The chemical problem at this site was one of mixed character: lysine and arginine side chains from one helical stretch lay near acidic, small polar and aliphatic groups toward the C-terminus. A binder had to cover the greasy parts without stranding the charges. The target was an RNA-binding protein from Lentilactobacillus, possibly just one domain of it, and the binder was a 116-residue nanobody. Every structure here was a model, and every effect on binding was predicted from those models rather than measured.

Target sequence: MELKGKQRRLLKSKANRMKPIFSVGKNGLSEVWLEEVTNAIEKRELMKINILQNADVSTDDVRNYIEKNSDIMAIQVIGRNLVLFKQAGDPDNRNVSVEVTSI

Starting nanobody: QVQLQESGGGLVQPGGSLRLSCAASGDVSSIFLVGWYRQSPGKQRELVATISVEGNTNHVYSVKGRFTISRENAKNAWYLQMNSLKPEDTGVYYCHALDDDFDDSWGQGTQVTVSS

This is the structural model for those sequences.
């Protein structure tokens, strides 16, 4: 799914009020971690994650890992927070993507 | 700012119909997307349907074929026609408007109860 500029702006606006629900800490990135992120975003479609200051990886490392190993989109980087978007595969989970595709 | 007022909620039997109305006032020329959301007890507010200023509509999967969002052209009024209502449609329905700066405006809500 490709996002238009206006659609990206809407997602950023919605994410501005969100708190992170996942963190990347000292244990770093793994396939298990990515599976948990993927399961969460399948239900939420839009979420924010945090890279803890003690993590051995940068925000760019996390972004690159996610985008290389999944179809999850990194919409925005805000300091050590990363905003992620994916349209749910199950139509019953589609809520944010319905609004986004309306514009 | 935009002010929104919902009406048309009520008690209806399963299989029945209701038509919700949303009237907008204030800086209405900046609205470019209107939506209906609903909130069931103990649950988060969820999208039901949207309509753009161009008239394009979207509906979430659970209401497709049963609910229809629409707009009165040249008026600042939007509707949600709800047919084939089910008990799981019970909740408070909110009108929502999104303006050019992506600022949200919400109505106060109207109760819809689907029960025998």
């Amino acid at each position: 799914m490709e996002l238009k500029g206006k659609q990206r702006r809407l997602l950023k606006s919605k994410a501005n009020r969100m708190k992170p629900i996942f963190s990347v800490g000292k244990n770093g990135l793994s396939e298990v971690w990515l599976e948990e992120v993927t399961n969460a975003i399948e239900k939420r479609e839009l979420m924010k994650i945090n890279i803890l200051q003690n993590a051995d990886v940068s925000t760019d490392d996390v972004r690159n890992y996610i985008e290389k190993n999944s179809d999850i989109m990194a919409i925005q980087v805000i300091g050590r927070n990363l905003v992620l978007f994916k349209q749910a595969g199950d139509p019953d989970n589609r809520n944010v993507s319905v609004e986004v595709t309306s514009i | 700012q935009v002010q929104l007022q919902e009406s048309g909620g009520g008690l209806v039997q399963p299989g029945g119909s209701l038509r919700l109305s949303c009237a907008a006032s204030g800086d209405v020329s900046s609205i470019f997307l209107v939506g209906w959301y609903r909130q069931s007890p103990g649950k988060q507010r969820e999208l039901v349907a949207t309509i753009s200023v161009e008239g394009n509509t979207n509906h979430v999967y659970s209401v497709k074929g049963r609910f229809t969002i629409s707009r009165e052209n040249a008026k600042n009024a939007w509707y949600l026609q709800m047919n084939s209502l089910k008990p799981e449609d019970t909740g408070v329905y909110y009108c929502h408007a999104l303006d050019d700066d992506f600022d949200d405006s919400w109505g106060q809500g109207t109760q819809v109860t689907v029960s025998s």

Numbering is sequential along each chain rather than by an antibody scheme. In the starting model, the nanobody's CDR1 and CDR2 met the target's Ser102 and Ile103, its framework lay along the stretch from Pro91 to Glu99, and CDR3 reached the helix carrying Lys6, Arg9 and Leu10. Each mutant was compared with the reference, the best design up to that point.

## Mutant 1: Phe32Lys and Phe102Tyr

The nanobody's Phe32, in CDR1, rested against the target's Lys6 and Ile103, while its Phe102, in CDR3, covered Lys6, Arg9 and Leu10. Relative to the reference, Phe32Lys with Phe102Tyr was predicted to bind about the same, and neither mutation was kept. Lys32 found no lasting partner, and Tyr102 lay against the target's Arg9 and Ile103. The tyrosine may have partly replaced the lost contact with Ile103.

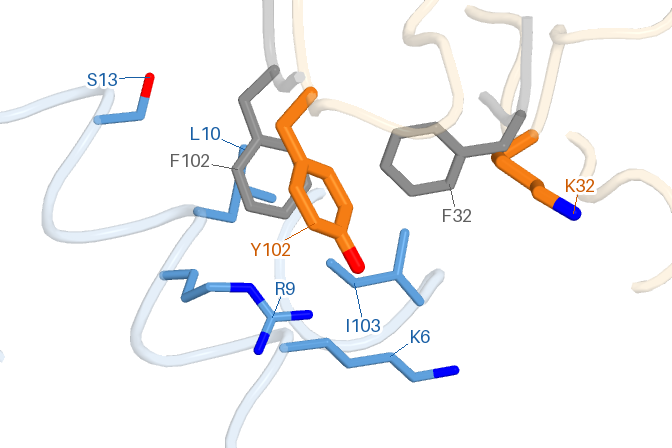
Phe102Tyr and Phe32Lys near the target's Lys6, Arg9, Leu10 and Ile103, with old side chains gray, new ones orange and target residues blue. In every panel, a dashed line is a polar contact in that particular model; the text follows the consensus of the predictions, so the two can differ.

## Mutant 2: Leu33Lys

Leu33, in CDR1, sat against the target's Ser102 and Ile103. The predicted consequence of Leu33Lys was much weaker binding, and it was discarded. The complex could not be modelled with confidence, so I can only infer that a charged amine was a poor replacement for hydrocarbon beside the target's isoleucine.

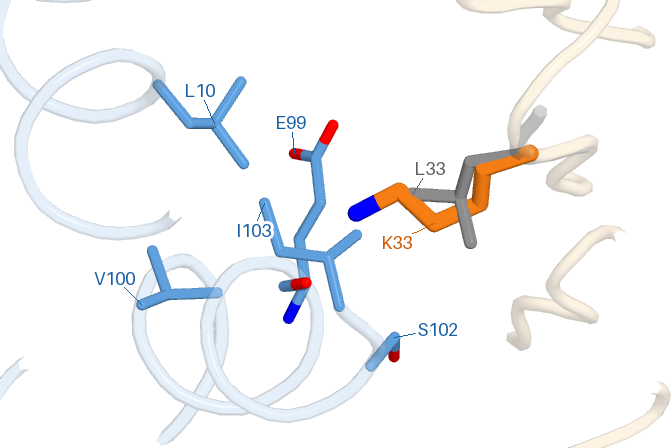
Leu33Lys laid onto the earlier design's pose, near the target's Glu99, Ser102 and Ile103.

## Mutant 3: Asp104Glu

Asp104, in CDR3, formed a salt bridge with the target's Arg17. My read of the prediction for Asp104Glu was no real difference in affinity, so the reference stood. The longer glutamate held no stable contact, which suggested that the bridge had contributed little, as is common for ion pairs exposed to water.

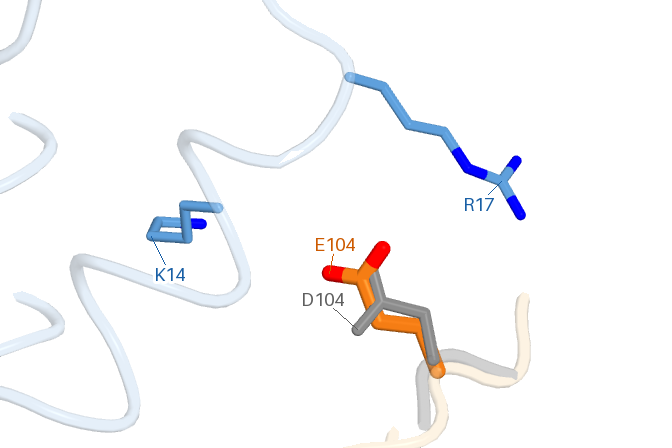
Asp104Glu near the target's Lys14 and Arg17.

## Mutant 4: Asp100Leu

The nanobody's Asp100, also in CDR3, only grazed the target's Arg9. The computed affinity of Asp100Leu seemed unchanged, and it was not kept. Leucine made equally marginal contact, and the nanobody's Phe32 came away from the target's Lys6. Apparently neither that contact nor the negative charge was essential.

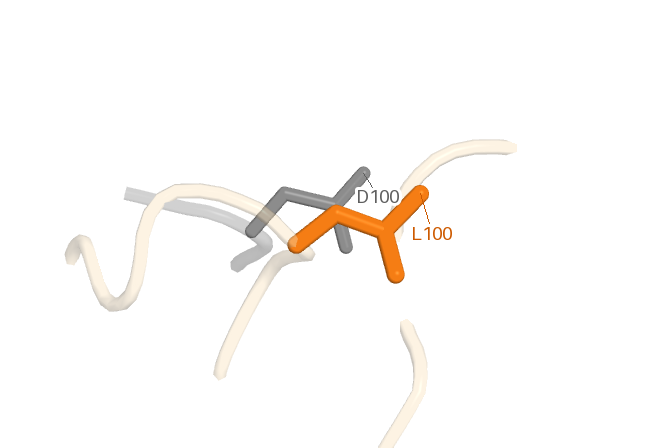
Asp100Leu, with no target residue close enough to be drawn.

## Mutant 5: Ser52Asn and Asp103Arg

Ser52, in CDR2, just brushed the target's Ser102, and Asp103, in CDR3, had no regular partner. Against the reference, Ser52Asn with Asp103Arg was predicted to bind better, and this became the new reference. Asn52 hydrogen-bonded to the backbone of the target's Ser102, while Arg103 remained unengaged. The amide's longer reach offered a plausible explanation, but the mutations were never separated, and the charge reversal could have mattered too.

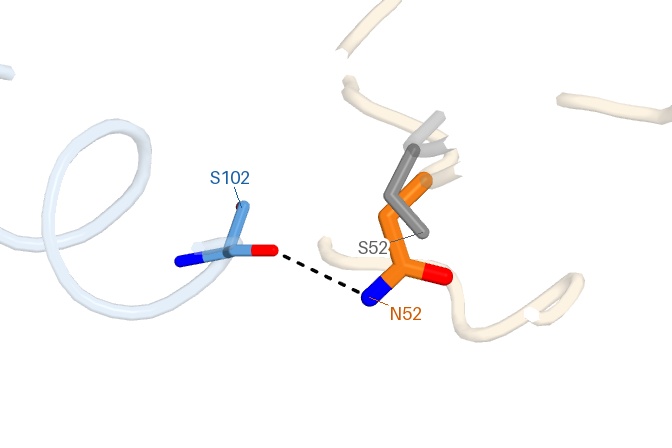
Ser52Asn beside the target's Ser102.

## Mutant 6: Leu33Phe and Glu54Asp

Leu33 still lay on the target's Ser102 and Ile103, whereas Glu54, in CDR2, made no consistent contact. With Leu33Phe and Glu54Asp, predicted binding worsened sharply, and both were dropped. No reliable docked arrangement emerged. I suspected that the rigid ring did not fit the leucine's space, though the second mutation could not be excluded.

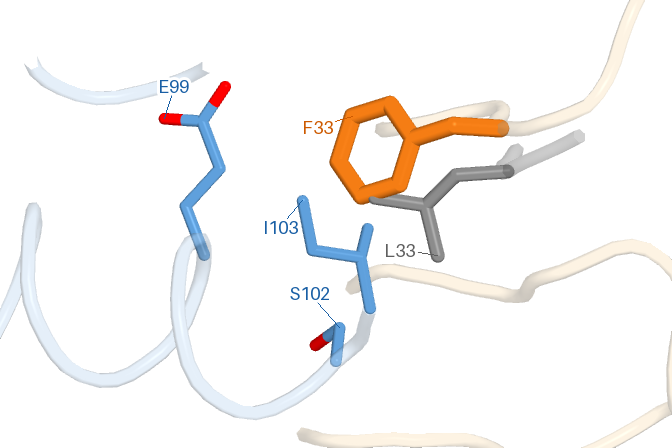
Leu33Phe near the target's Glu99, Ser102 and Ile103.

## Mutant 7: Ser29Asp

Ser29, in CDR1, had no lasting contact with the target. I read the modelled affinity of Ser29Asp as essentially unchanged, and the serine stayed. The aspartate was equally unengaged, presumably too distant from the target's basic residues for its charge to help.

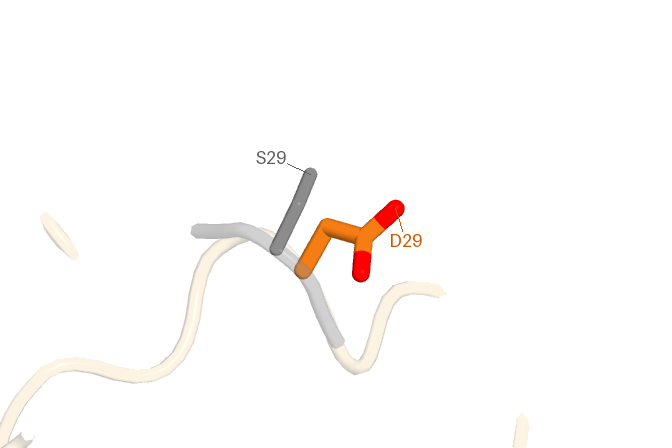
Ser29Asp, with no target residue within drawing range.

## Mutant 8: Phe102Tyr

Here the nanobody's Phe102, lying across the target's Lys6, Arg9 and Leu10, was changed alone. The predicted affinity of Phe102Tyr appeared to match that of the reference, which was retained. Tyr102 kept the packing with Arg9 and Leu10 and hydrogen-bonded to the backbone of Lys6. That bond may only have repaid the cost of taking the hydroxyl out of water.

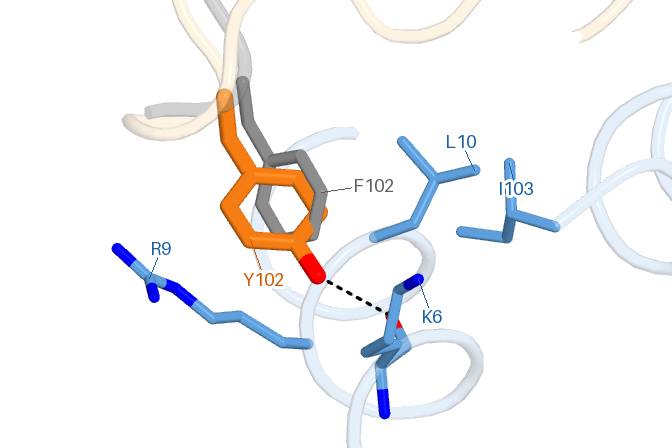
Phe102Tyr among the target's Lys6, Arg9, Leu10 and Ile103.

## Mutant 9: Phe102Ile

This mutation put a branched aliphatic chain in place of the same ring on the target's Lys6, Arg9 and Leu10. Compared with the reference, Phe102Ile was expected to bind better, and it was carried forward. Ile102 touched the same residues, and the nanobody's Asn52 lost its backbone hydrogen bond, so the contacts alone did not explain the gain. Perhaps the smaller side chain nestled better between the leucine and the hydrocarbon stems of the lysine and arginine.

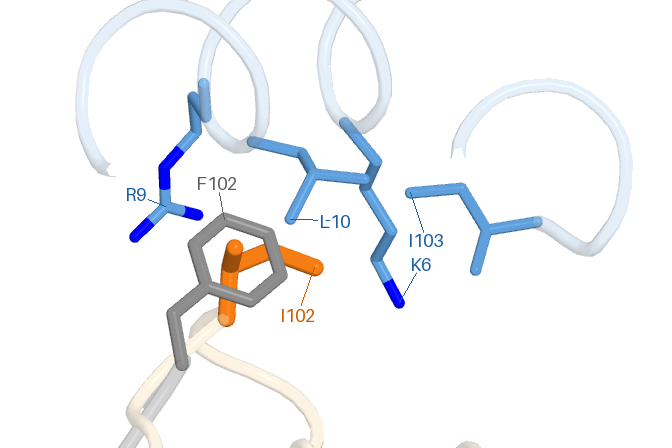
Phe102Ile against the target's Lys6, Arg9, Leu10 and Ile103.

## Mutant 10: Thr50Ala

Thr50, in CDR2, both packed against and hydrogen-bonded to the target's Ser102. With Thr50Ala, predicted binding held, and the reference was unchanged. Alanine only skimmed the serine, but the nanobody's Asn58 regained a contact with the target's Val98 seen in the starting model. The threonine's hydrogen bond seemed dispensable, perhaps because this small adjustment compensated.

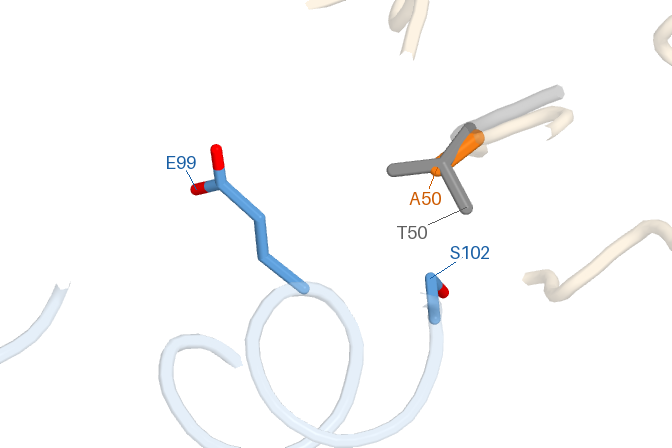
Thr50Ala near the target's Glu99 and Ser102.

## Mutant 11: Asp100Glu and Ile102Ser

In CDR3, Asp100 now lightly touched the target's Lys6, and Ile102 covered Lys6, Arg9 and Leu10. The prediction for Asp100Glu with Ile102Ser pointed to a large loss of affinity, and the pair was rejected. Glu100 had no stable partner, and Ser102 of the nanobody made only glancing contact with the target's Leu10 and Ser13. Loss of hydrophobic cover was the likeliest cause, although the serine was not tested alone.

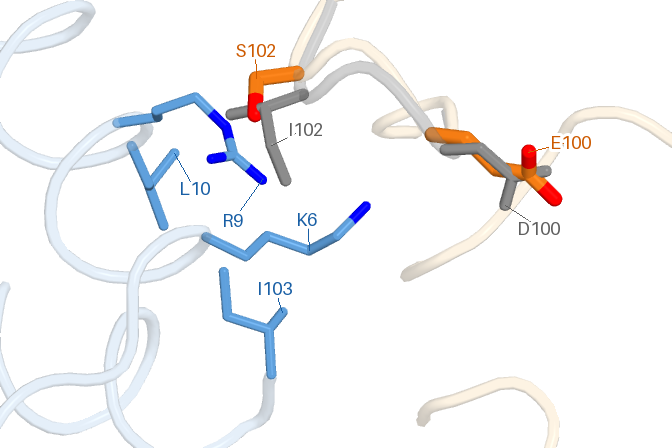
Ile102Ser and Asp100Glu near the target's Lys6, Arg9, Leu10 and Ile103.

## Mutant 12: Asp100Phe

The nanobody's Asp100 was again at the fringe of the target's Lys6. The computed affinity of Asp100Phe came out lower, so the aspartate stayed. The ring scarcely reached Lys6, and the nanobody's Phe32 lost its contact with that lysine. Asp100Leu had lost the same contact without penalty in an earlier background, so this was not a sufficient explanation. The bulkier ring may have disturbed the loop.

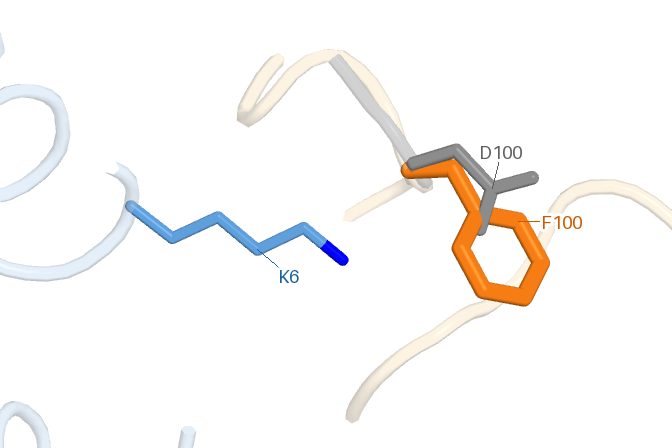
Asp100Phe beside the target's Lys6.

## Mutant 13: Ile102Leu and Asp104Asn

The nanobody's Ile102 lay on the target's Lys6, Arg9 and Leu10, while Asp104 by now had no steady partner. Relative to the reference, Ile102Leu with Asp104Asn was predicted to bind about equally, and was not adopted. Leu102 covered the same patch and Asn104 stayed free. This suggested that the patch accepted either branching pattern in an aliphatic chain of this size.

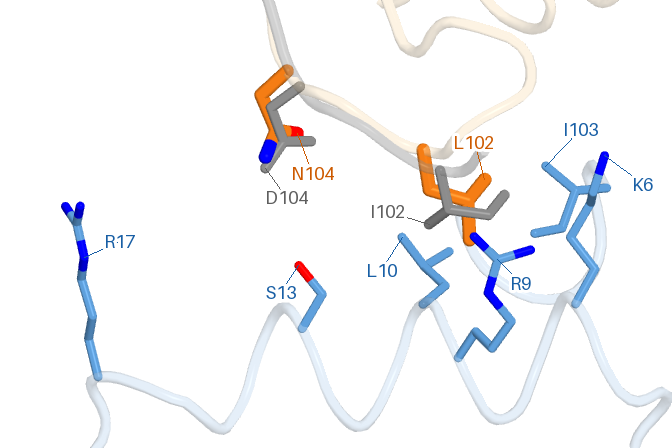
Ile102Leu and Asp104Asn near the target's Lys6, Arg9, Leu10 and Arg17.

## Mutant 14: Thr50Tyr

The nanobody's Thr50 pressed on the target's Ser102 and shared a hydrogen bond with it. With Thr50Tyr, computed binding deteriorated greatly, and the threonine was retained. The model gave no trustworthy placement. Since alanine had been tolerated, crowding by the large ring seemed more likely than the missing hydrogen bond.

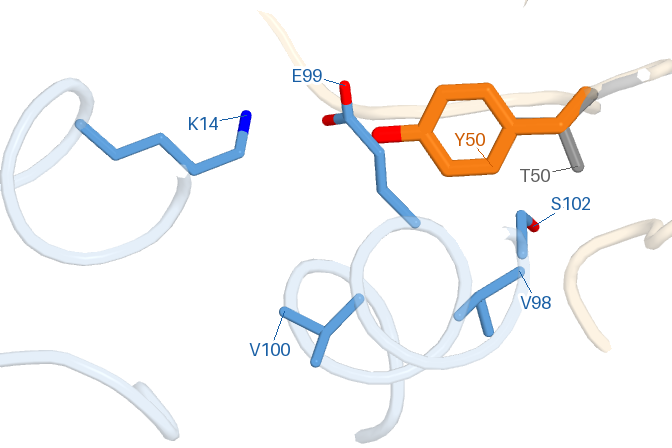
Thr50Tyr superposed on the earlier design's pose, near the target's Val98, Glu99 and Ser102.

## Mutant 15: Leu33His and Asp101Tyr

Leu33 contacted the target's Ser102 and Ile103, and Asp101, in CDR3, made a backbone hydrogen bond with the target's Arg9. I read Leu33His with Asp101Tyr as a large predicted loss of affinity, and neither was kept. His33 touched Glu99, Ser102 and Ile103 and hydrogen-bonded to the serine. However, the nanobody's Thr50 lost its packing with that serine, Asn58 lost its hydrogen bond to it, and Tyr101 only grazed Arg9. The histidine may have gained contacts at its neighbors' expense, but either mutation could have been responsible.

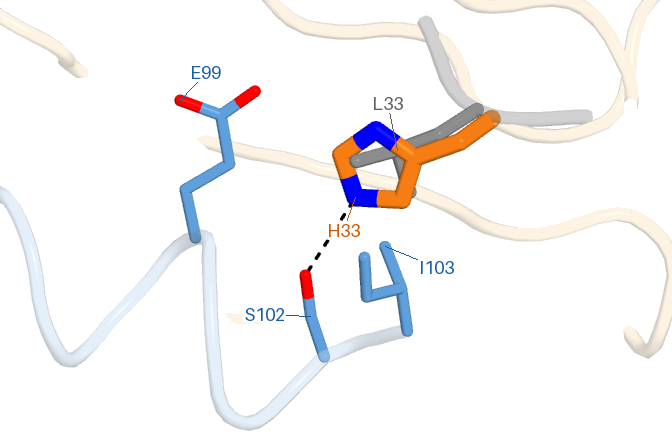
Leu33His against the target's Glu99, Ser102 and Ile103.

## Mutant 16: Leu33Ile and Asp104Ser

Leu33 met the target's Ser102 and Ile103, and the nanobody's Asp104 was unpartnered. The modelled affinity of Leu33Ile with Asp104Ser appeared far lower, so the reference stood. Ile33 kept the same partners, Ser104 had none, and the nanobody's Phe32 slipped off the target's Lys6. These modest changes did not explain so large a drop. Because position 104 had tolerated other mutations, I suspected isoleucine's branching next to the backbone.

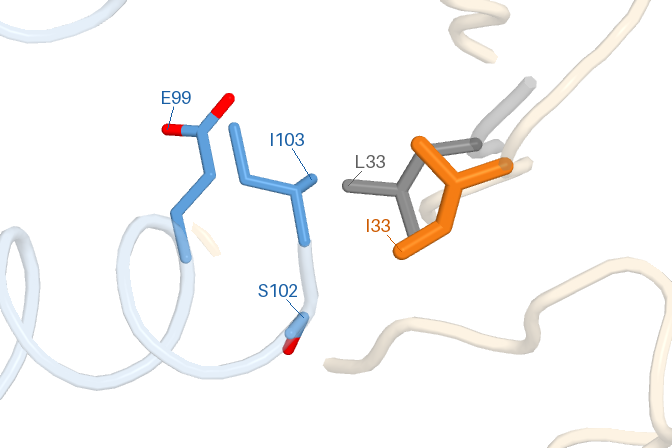
Leu33Ile near the target's Glu99, Ser102 and Ile103.

## Mutant 17: Asn58His

Asn58, in CDR2, hydrogen-bonded to the target's Ser102. Against the reference, Asn58His was predicted to bind much worse, and it was discarded. No convincing complex was obtained. Histidine can form hydrogen bonds too, but its larger ring probably could not reproduce the amide's geometry.

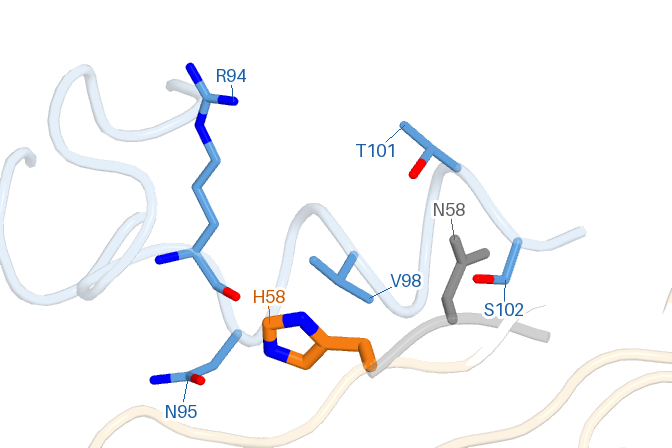
Asn58His near the target's Asn95, Val98, Thr101 and Ser102.

## Mutant 18: Leu33Val

This mutation shortened the nanobody's Leu33, which spanned the target's Ser102 and Ile103. With Leu33Val, predicted binding fell steeply, and the leucine stayed. Val33 reached Ile103 but no longer Ser102. Taken with the other mutants here, this suggested that leucine's particular length and shape mattered, beyond its hydrophobicity.

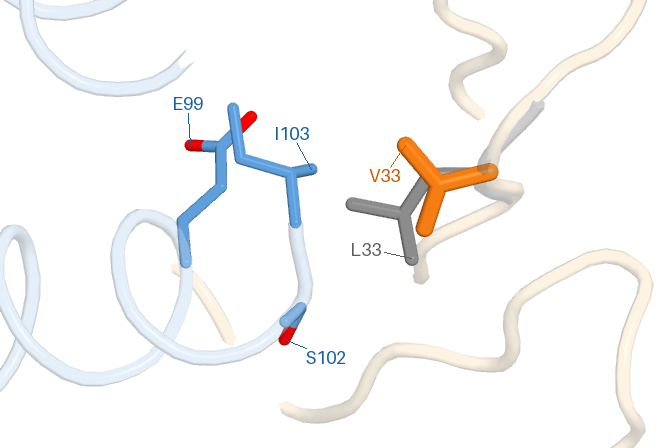
Leu33Val near the target's Glu99, Ser102 and Ile103.

## The final design and what the target wanted

The best design was mutant 9, carrying Ser52Asn, Asp103Arg and Phe102Ile. It was predicted to bind far better than the starting nanobody, although its interface was modelled with only moderate confidence.

Final nanobody: QVQLQESGGGLVQPGGSLRLSCAASGDVSSIFLVGWYRQSPGKQRELVATINVEGNTNHVYSVKGRFTISRENAKNAWYLQMNSLKPEDTGVYYCHALDDDIRDSWGQGTQVTVSS

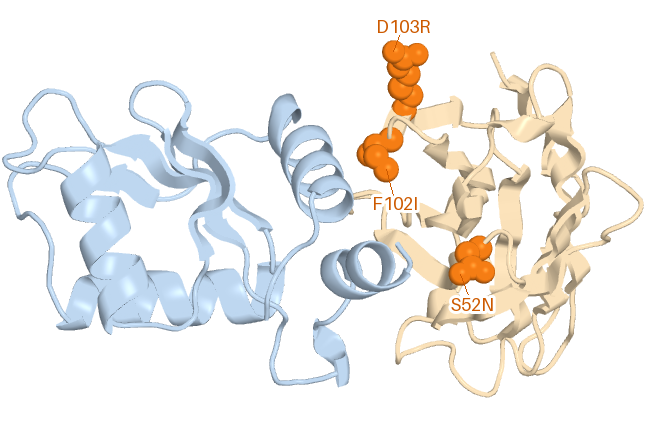
The whole final complex, with the target pale blue, the nanobody pale orange and side chains that differ from the start as orange spheres.

The predictions favored a close fit around the target's Ser102 and Ile103, with leucine at nanobody position 33, a small residue at 50 and asparagine at 58. On the target's Lys6, Arg9 and Leu10, they favored a medium aliphatic side chain at nanobody position 102, isoleucine or probably leucine, over an aromatic ring. Asn52 and Arg103 were favored as a pair, though neither held a steady contact in the final model.

The nanobody's Phe32 also touched the target but appeared replaceable, at least alongside Tyr102. Framework residues Tyr37, Leu47, Val60 and Tyr61 lay along the target's Pro91 to Glu99, and the nanobody's Leu98 met Leu10, but their preferences went untested. Charge changes at nanobody positions 29 and 104 offered no predicted benefit. The predictions argued against replacing Leu33, placing rings at 50, 58 or 100, and probably against leaving a small polar residue at 102.